Redesigning a 74-residue minibinder against a bacterial cytochrome c domain

The starting design is a small helical protein that lays its last long helix, helix 4, across the target, with helix 1 and helix 3 touching down on either side. The target is a Planctomycete-type cytochrome c domain-containing protein from an unclassified gammaproteobacterium. Cytochrome c domains are best known for holding heme and passing electrons. Every effect described here rests on how a structure prediction model scores the interface; the structures are computed as well, and nothing has been measured.

Target sequence: MRHRRSIFGSLILSATVLVLSACDKAPPEPQVSFSKDVQPILARHCLECHAGGEGTKASGLKLTNYDEVMQGTKFGPVIKPGDSLSSTLMILVEGRANSAINMPHGDRPPLSAEEIKTLRLWIEQGAKNN
Starting binder sequence: EPAIIRGLAKYSNDPRMRRAIRRAIDYVENNPDPDPSFVNKLYEKFDLDPDDSFFLLQFFVYLRDRKRRRRRDQ

Folding the sequences together gives this model.
Amino acid sequence: MRHRRSIFGSLILSATVLVLSACDKAPPEPQVSFSKDVQPILARHCLECHAGGEGTKASGLKLTNYDEVMQGTKFGPVIKPGDSLSSTLMILVEGRANSAINMPHGDRPPLSAEEIKTLRLWIEQGAKNN
Amino acid sequence: EPAIIRGLAKYSNDPRMRRAIRRAIDYVENNPDPDPSFVNKLYEKFDLDPDDSFFLLQFFVYLRDRKRRRRRDQ
């Protein structure tokens, strides 16, 4: 119906108006891939402790693959798709909790601003297995 | 029953943690968009150790998610 046209001039004007209305928006951020973008970050910073090591023993958390990441700790998920602000993973890696529980633990350096942005975007985009 | 709810039994005889938990519940119930940073005030106010701090954080996140799901399902 909306894509039906009487004469090509009228159709072009109608379709152009709808398309132009969408052009006000900033382009969405590029899609972040779990396997290509997120998993390497987890491997660099997290898997020493969260692939069966001391962090896994303490919390039950394994970060080795998508299903384990989404399963979370013994108390529940650490990822809330679409809500990075309240995802436990982000709260801890951004240092927004108690200094004794923030991650990475100990004297390990924090994740870079770029790595944090990548994780945040992935979660905001739905935390997909992509 | 969610594992976080079963975890509450650990605190049945811990008045300090029970007050912290009550404050988290009240905050989430009275705020349409609860901010997780509120939990930092509870860590300090009640001098929580790391295990209790982590439980309280996960409990807060559970409450927030439950509230958002109930609103979406209506």

Three parts of the target meet the binder. The first is a loop from T73 to D83, with the exposed ring of F75 near its start. The second is a helix offering T88, I91 and L92, and the third is the loop from R96 to I101. In the starting model, the binder's I4 on helix 1 rests on F75, along with F54, F55 and Q58 from helix 4. L57, also on helix 4, sits on I91 and L92. On helix 3, P36 touches S86 and I91, N40 hydrogen-bonds to the backbone of R96, and Y43 lies over A97 and N98. Toward the end of helix 4, D65 pairs with K80, while R64 and R68 pair with D83.

The first mutant combines Y43R, on helix 3, with L48A, in the loop before helix 4. It is strongly disfavored by the calculation, so the starting design remains the reference. The tyrosine it replaces covers A97 and N98, and L48 only grazes N98. With both edits in place, the model no longer settles on a reliable arrangement, so there are no new contacts to read. Swapping an aromatic ring for a charged chain is a plausible cause, but L48A may contribute.

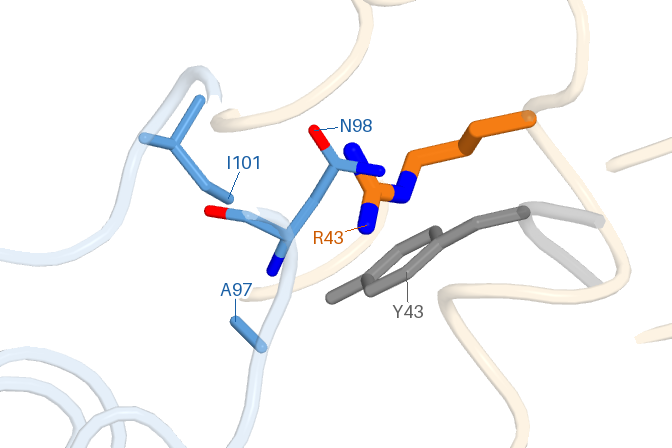
Close-up of Y43R, with the old side chain in gray, the new one in orange and the target's A97, N98 and I101 in blue. In every panel, a dashed line is a polar contact in that particular model; the text counts only contacts that most of the models share.

Next come I4F on helix 1 and V61S on helix 4. The calculation strongly disfavors the pair, and the starting design stands. I4 rests on F75, and V61 lightly touches S86, T88 and I91. Neither new side chain is placed with confidence. Serine is smaller and more polar than valine, which probably suits the neighborhood of I91 less well, though I4F could matter just as much.

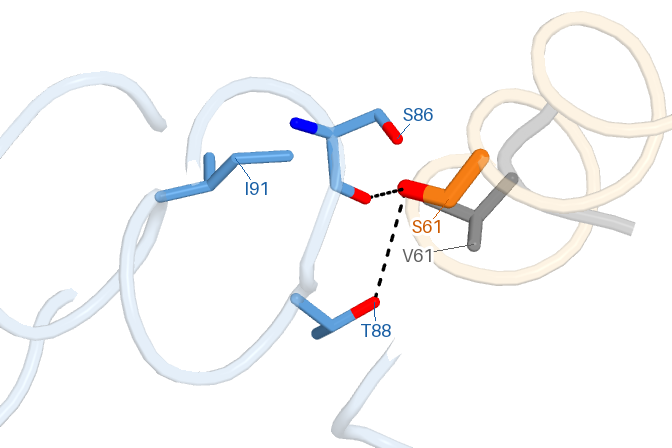
Close-up of V61S beside the target's S86, T88 and I91.

Another mutant pairs Y43E on helix 3 with V61R on helix 4. This too is strongly disfavored by the calculation and is not carried forward. The edits put a negative charge where a tyrosine covers A97 and N98, and a positive one where a valine skims S86, T88 and I91. The predicted interface again loses its definition. Charge in place of two largely apolar contacts is the likely problem, with no way to divide the blame.

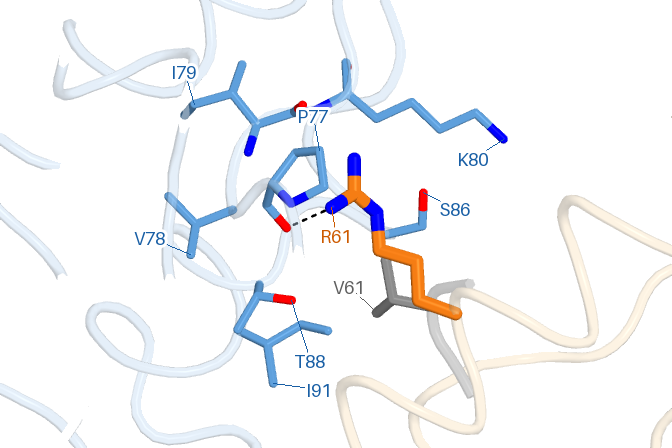
Close-up of V61R among the target's K80, S86, T88 and I91.

P50D and L57F both fall on helix 4, P50 at its beginning and L57 near its middle. Together they are strongly disfavored by the calculation, and the starting design is retained. P50 touches A100, while L57 sits on I91 and L92. Neither replacement has a dependable position in the model. Phenylalanine is bulkier than leucine and may not fit the same space, but the new charge at position 50 could also be responsible.

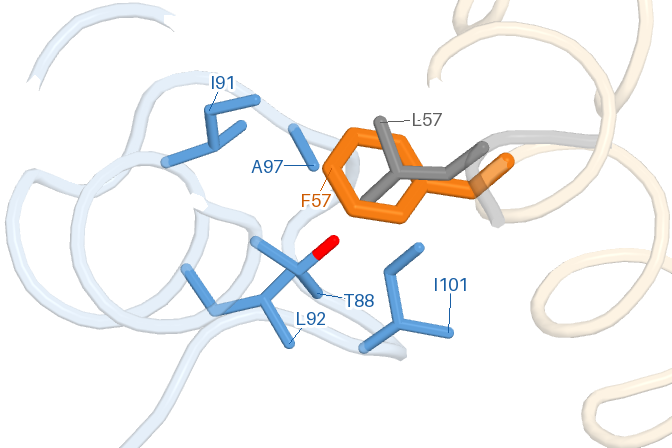
Close-up of L57F with the target's I91, L92, A97 and I101.

The following mutant joins Y43F on helix 3 to L57Y on helix 4. The calculation disfavors it strongly, leaving the best design so far unchanged. Here the contacts can be read. F43 keeps N98 but leaves A97. Y57 still meets I91, yet it trades L92 for A97 and I101, and nearby S53 loses its own contact with I101. The larger tyrosine probably disturbs its surroundings, although the missing hydroxyl at position 43 cannot be ruled out.

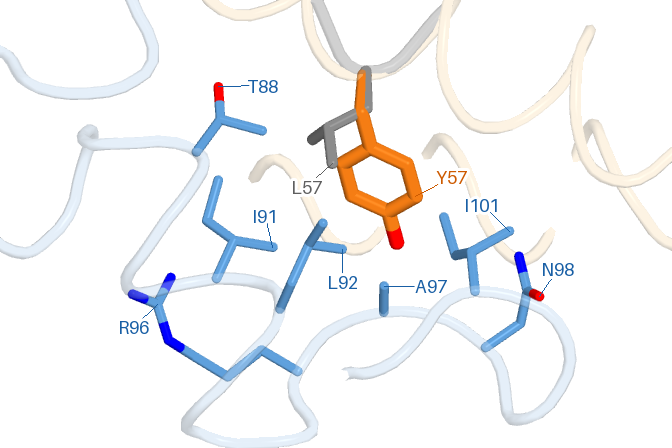
Close-up of L57Y with the target's I91, L92, A97 and I101.

L57I is then tried with R72K, near the end of helix 4. This mutant is disfavored by the calculation, plainly rather than drastically, and is set aside. I57 holds on to I91 but exchanges L92 for A97. Y43 lets go of A97, while Q58 picks up T73. Position 72 has no lasting contact with the target before or after, so the change at 57 is the likelier source. Isoleucine is as greasy as leucine, which suggests that side-chain shape matters here.

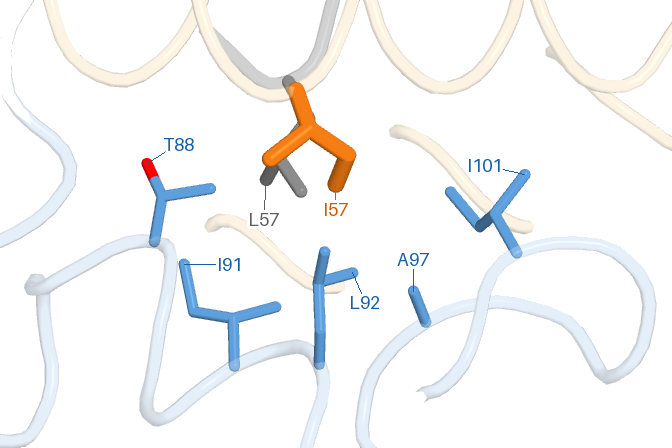
Close-up of L57I with the target's I91, L92 and A97.

A3S on helix 1 and L57M on helix 4 make up the next mutant. It is strongly disfavored by the calculation, and the starting design remains the best so far. A3 only brushes K74 and F75, whereas L57 has its firm seat on I91 and L92. Neither new residue is placed reliably. Methionine is apolar too, so polarity cannot be the complaint at position 57, and this pair alone does not show which edit does the harm.

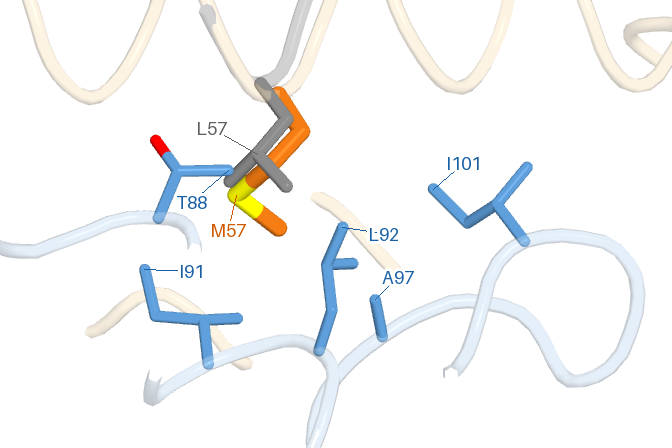
Close-up of L57M from the mutant that also carries A3S, with the target's T88, I91 and L92.

N40Q and Y43E lie one turn apart on helix 3. The pair is disfavored by the calculation and goes no further. Q40 still touches A97 but loses the hydrogen bond that N40 makes to the backbone of R96. E43 has only a faint hold on A97 and N98. Y11, on helix 1, gains contact with F75, which does not make up the difference. The lost hydrogen bond and the lost aromatic cover are both reasonable explanations.

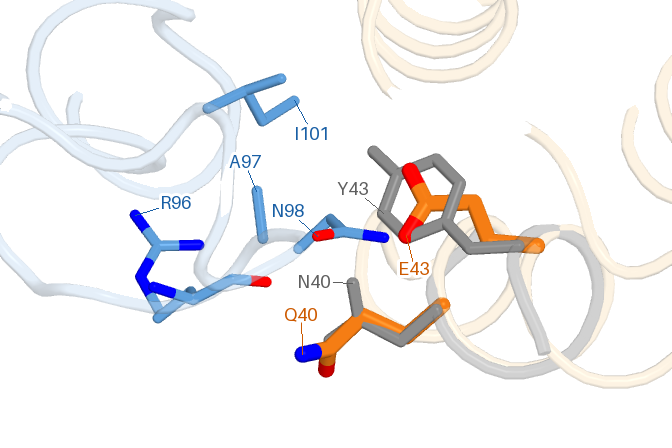
Close-up of N40Q and Y43E with the target's R96, A97 and N98.

Helix 3 changes again with P36S and N40H. The calculation disfavors this mutant, and the best design so far stays in place. S36 gives up S86 and I91 for a glancing touch on R96. H40 keeps the hydrogen bond to the backbone of R96 and lies against both R96 and A97. Elsewhere, Y11 reaches F75 and R68 hydrogen-bonds to S86, but Y43 leaves A97. Small, polar serine offers little to I91, a likely part of the cost.

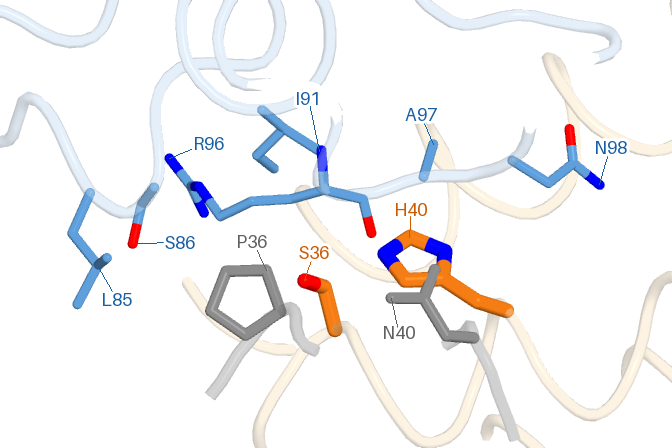
Close-up of P36S and N40H with the target's S86, I91, R96 and A97.

L57M now appears alone. It is strongly disfavored by the calculation, and leucine stays. This time the side chain can be seen: M57 touches I91 but no longer L92. With no second edit to share the blame, methionine itself accounts for the loss. The two residues are both apolar and similar in size, so the leucine's shape probably suits this spot better.

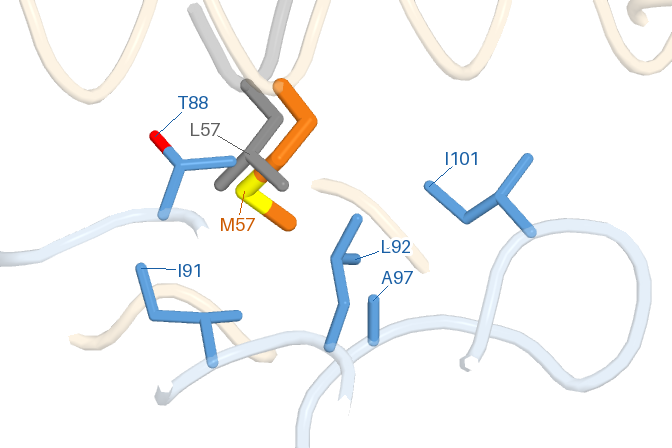
Close-up of L57M as a lone edit, with the target's I91 and L92.

P36V on helix 3 is combined with F54M on helix 4. The calculation favors this mutant, and both edits are carried forward in a new best design. V36 moves from S86 and I91 to R96, and M54 keeps L92 while giving up T73 and F75. N40 gains a hydrogen bond to the backbone of A97, and Q58 gains one to the backbone of G76. There are costs: I4 loses F75, Y43 loses A97, and K10 comes near the like-charged K74. The added hydrogen bonds may explain the gain, but the two edits cannot be separated.

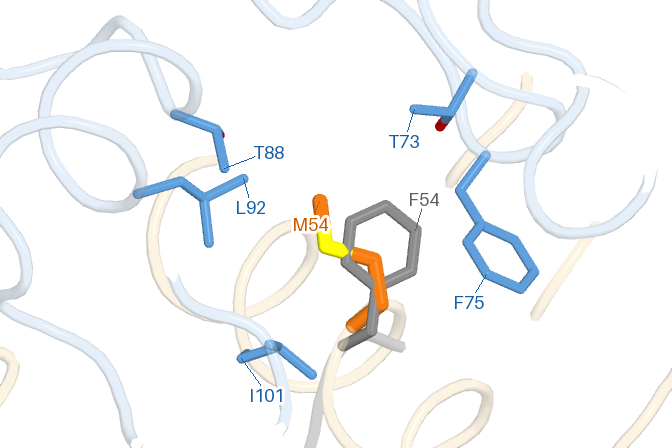
Close-up of F54M with the target's T73, F75 and L92.

Q58E and D65Q, both on helix 4, are made on that new background. The calculation disfavors them, and neither is kept. E58 retains a hydrogen bond to T73 but loses those that Q58 makes to the backbone of G76 and P77. Q65 still touches K80, without the salt bridge. N40 also drops its bond to the backbone of A97. Replacing a neutral amide with a negative charge at position 58 is a likely cause, though D65Q came along with it.

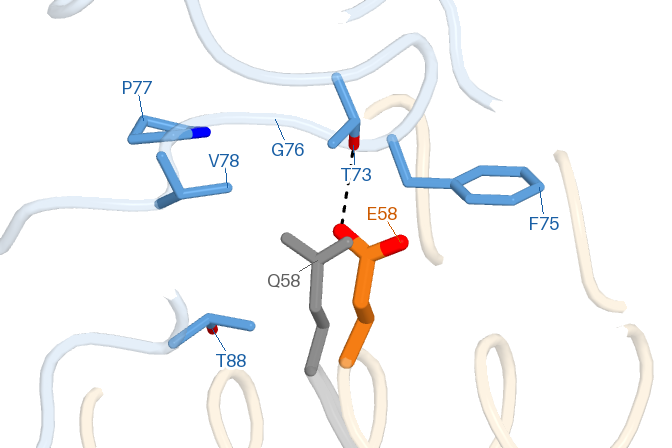
Close-up of Q58E with the target's T73, F75, G76 and P77.

G7A is a single edit on helix 1. It is favored by the calculation and joins the best design so far. The glycine has no lasting contact with the target, whereas A7 rests on F75. I4, Y11 and Q58 all touch F75 in this model as well, and K10 is no longer crowded by K74. R64 loses L85 in exchange. Since nothing else changed, the gain belongs to alanine, whose small apolar side chain probably helps cover the F75 ring.

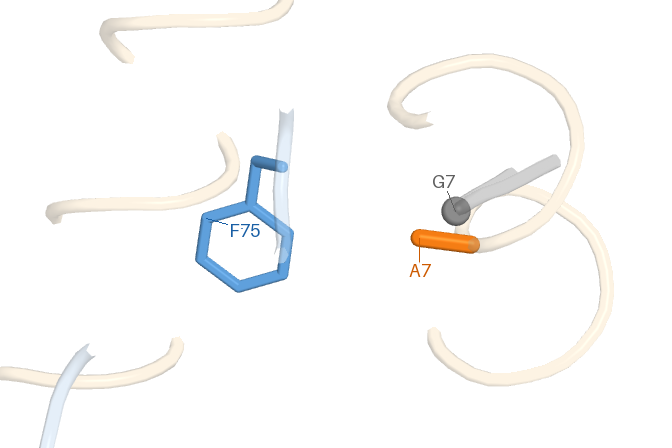
Close-up of G7A beside the target's F75.

M54I, another single edit, returns to the middle of helix 4. The calculation disfavors it, so methionine stays. I54 keeps its contact with F75 but exchanges L92 for I101. Both side chains are apolar, which makes shape the probable issue: isoleucine appears less able to serve F75 and L92 together.

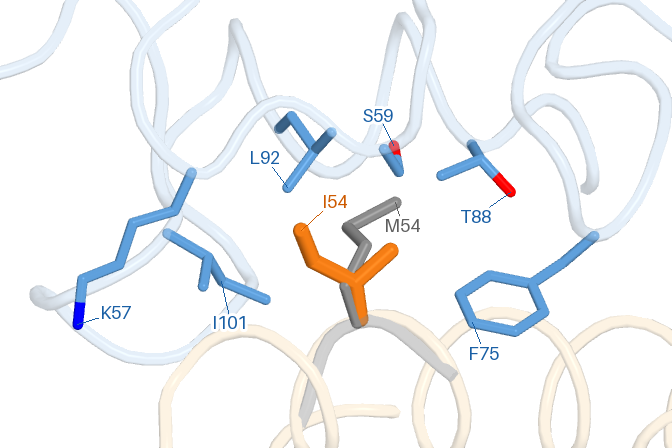
Close-up of M54I with the target's F75, L92 and I101.

A3Y and A7N are both on helix 1, facing F75. This mutant is disfavored by the calculation and is dropped. On contacts alone that is hard to explain, because Y3 touches F75 and adds G76, while N7 still meets F75. One possibility is that polar asparagine suits the aromatic ring less well than alanine, but the larger tyrosine may be at fault instead.

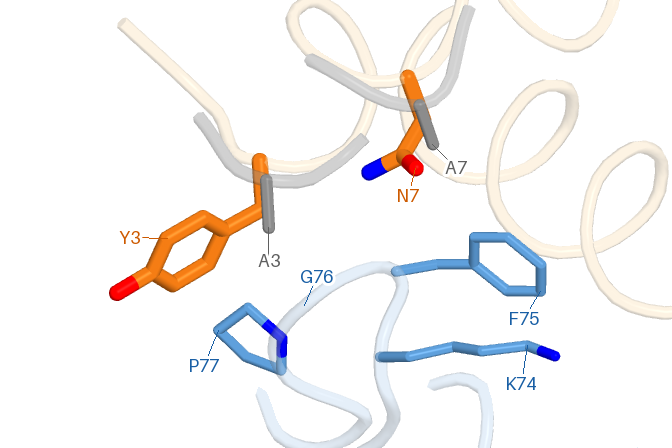
Close-up of A3Y and A7N with the target's K74, F75 and G76.

D65I and R68Q, toward the end of helix 4, remove two charges at once. The calculation favors the mutant, and both edits enter the best design so far. D65 had a salt bridge with K80, and R68 had one with D83; both are gone. I65 instead lies along K80 and S86, and Q68 keeps the hydrogen bond to S86. The apolar contact may be worth more than the salt bridges in this model, but which edit brings the benefit is unknown.

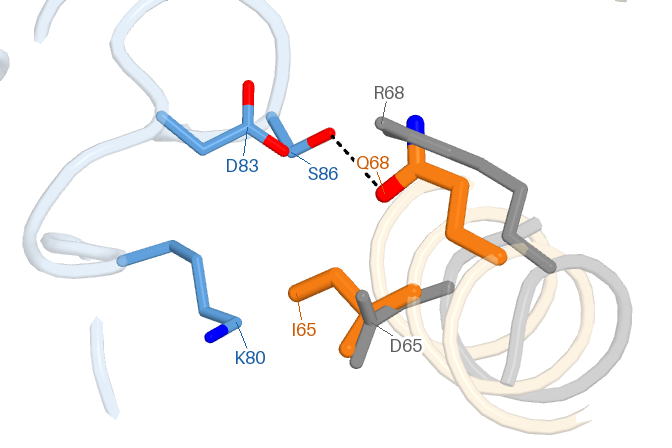
Close-up of D65I and R68Q with the target's K80, D83 and S86.

On helix 3, V36I is paired with N40R. This mutant is disfavored by the calculation, and the valine and asparagine remain. I36 keeps I91 but loses R96. R40 still hydrogen-bonds to the backbone of R96, though no longer to that of A97, and Y11 comes away from F75. Placing an arginine close to the target's own R96 sets like charges near each other, a plausible drawback, while V36I may add to the loss.

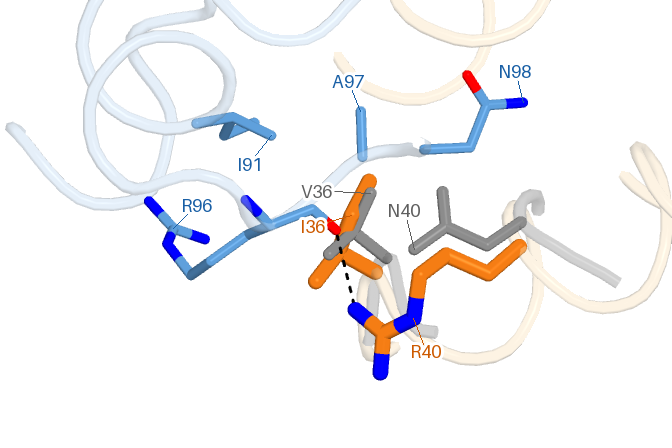
Close-up of V36I and N40R with the target's I91, R96 and A97.

A7D on helix 1 and M54E on helix 4 form the last mutant. The calculation strongly disfavors it, and neither edit is kept. A7 rests on F75, and M54 spans F75 and L92. With acids at both positions, the model cannot place the interface reliably. Two negative charges facing an apolar surface are the likely reason, though their shares cannot be told apart.

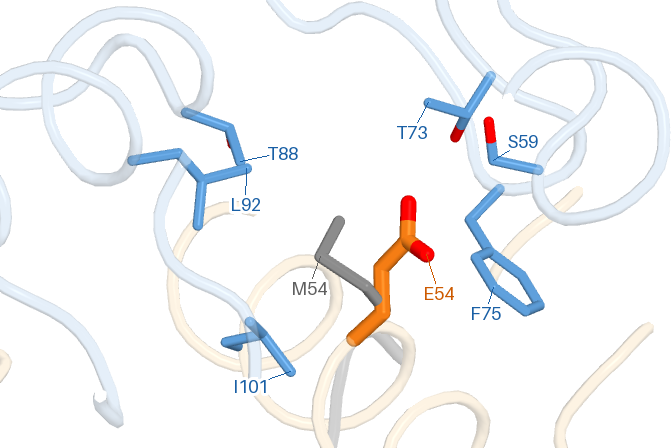
Close-up of M54E with the target's T73, F75, L92 and I101.

The overall best is therefore the design carrying P36V, F54M, G7A, D65I and R68Q, which the calculation favors strongly over the starting design.

Final binder sequence: EPAIIRALAKYSNDPRMRRAIRRAIDYVENNPDPDVSFVNKLYEKFDLDPDDSMFLLQFFVYLRIRKQRRRRDQ

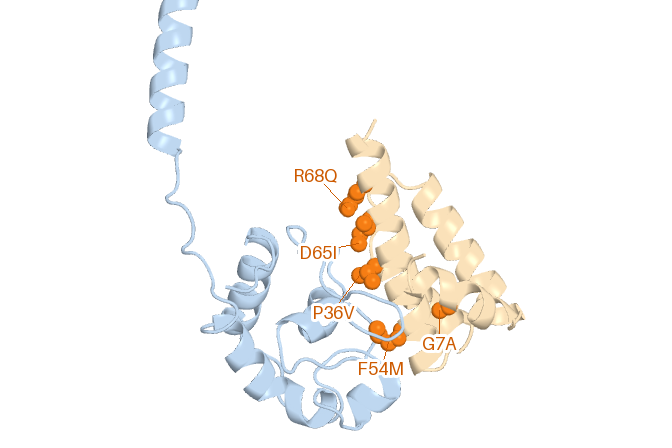
The whole final complex, with the target in pale blue, the binder in pale orange and the side chains that differ from the start as orange spheres.

In the final model, F75 is the hub. A3, I4, A7 and Y11 surround it from helix 1, and M54, F55 and Q58 from helix 4, while the backbone of I4 hydrogen-bonds with the backbone of F75. The predictions favor small, apolar alanine at position 7; it beats glycine on its own, and the mutants with asparagine or aspartate there do worse. Position 54 wants methionine: isoleucine alone is worse, and glutamate fares badly in company with A7D.

L57 is the central anchor, touching T88, I91, L92 and I101. Methionine alone is strongly disfavored there, and the mutants bringing in isoleucine, phenylalanine or tyrosine also lose ground, so leucine should be left in place. Q58 beside it should probably stay a neutral glutamine, which hydrogen-bonds to T73 and to the backbone of G76 and P77.

On helix 3, N40 hydrogen-bonds to the backbone of R96 and A97, and no mutant with glutamine, histidine or arginine there improves on it. Y43 probably needs to remain tyrosine, and valine looks best at position 36, but both lessons come from paired edits. So does the case for keeping an apolar residue at position 61.

Near K80 and S86, the predictions favor an isoleucine at 65 with a glutamine at 68 over a pair of salt bridges. What they most consistently count against is charge pushed into the apolar surface around F75, I91 and L92. Whether the final design binds at all is a question only an experiment can answer.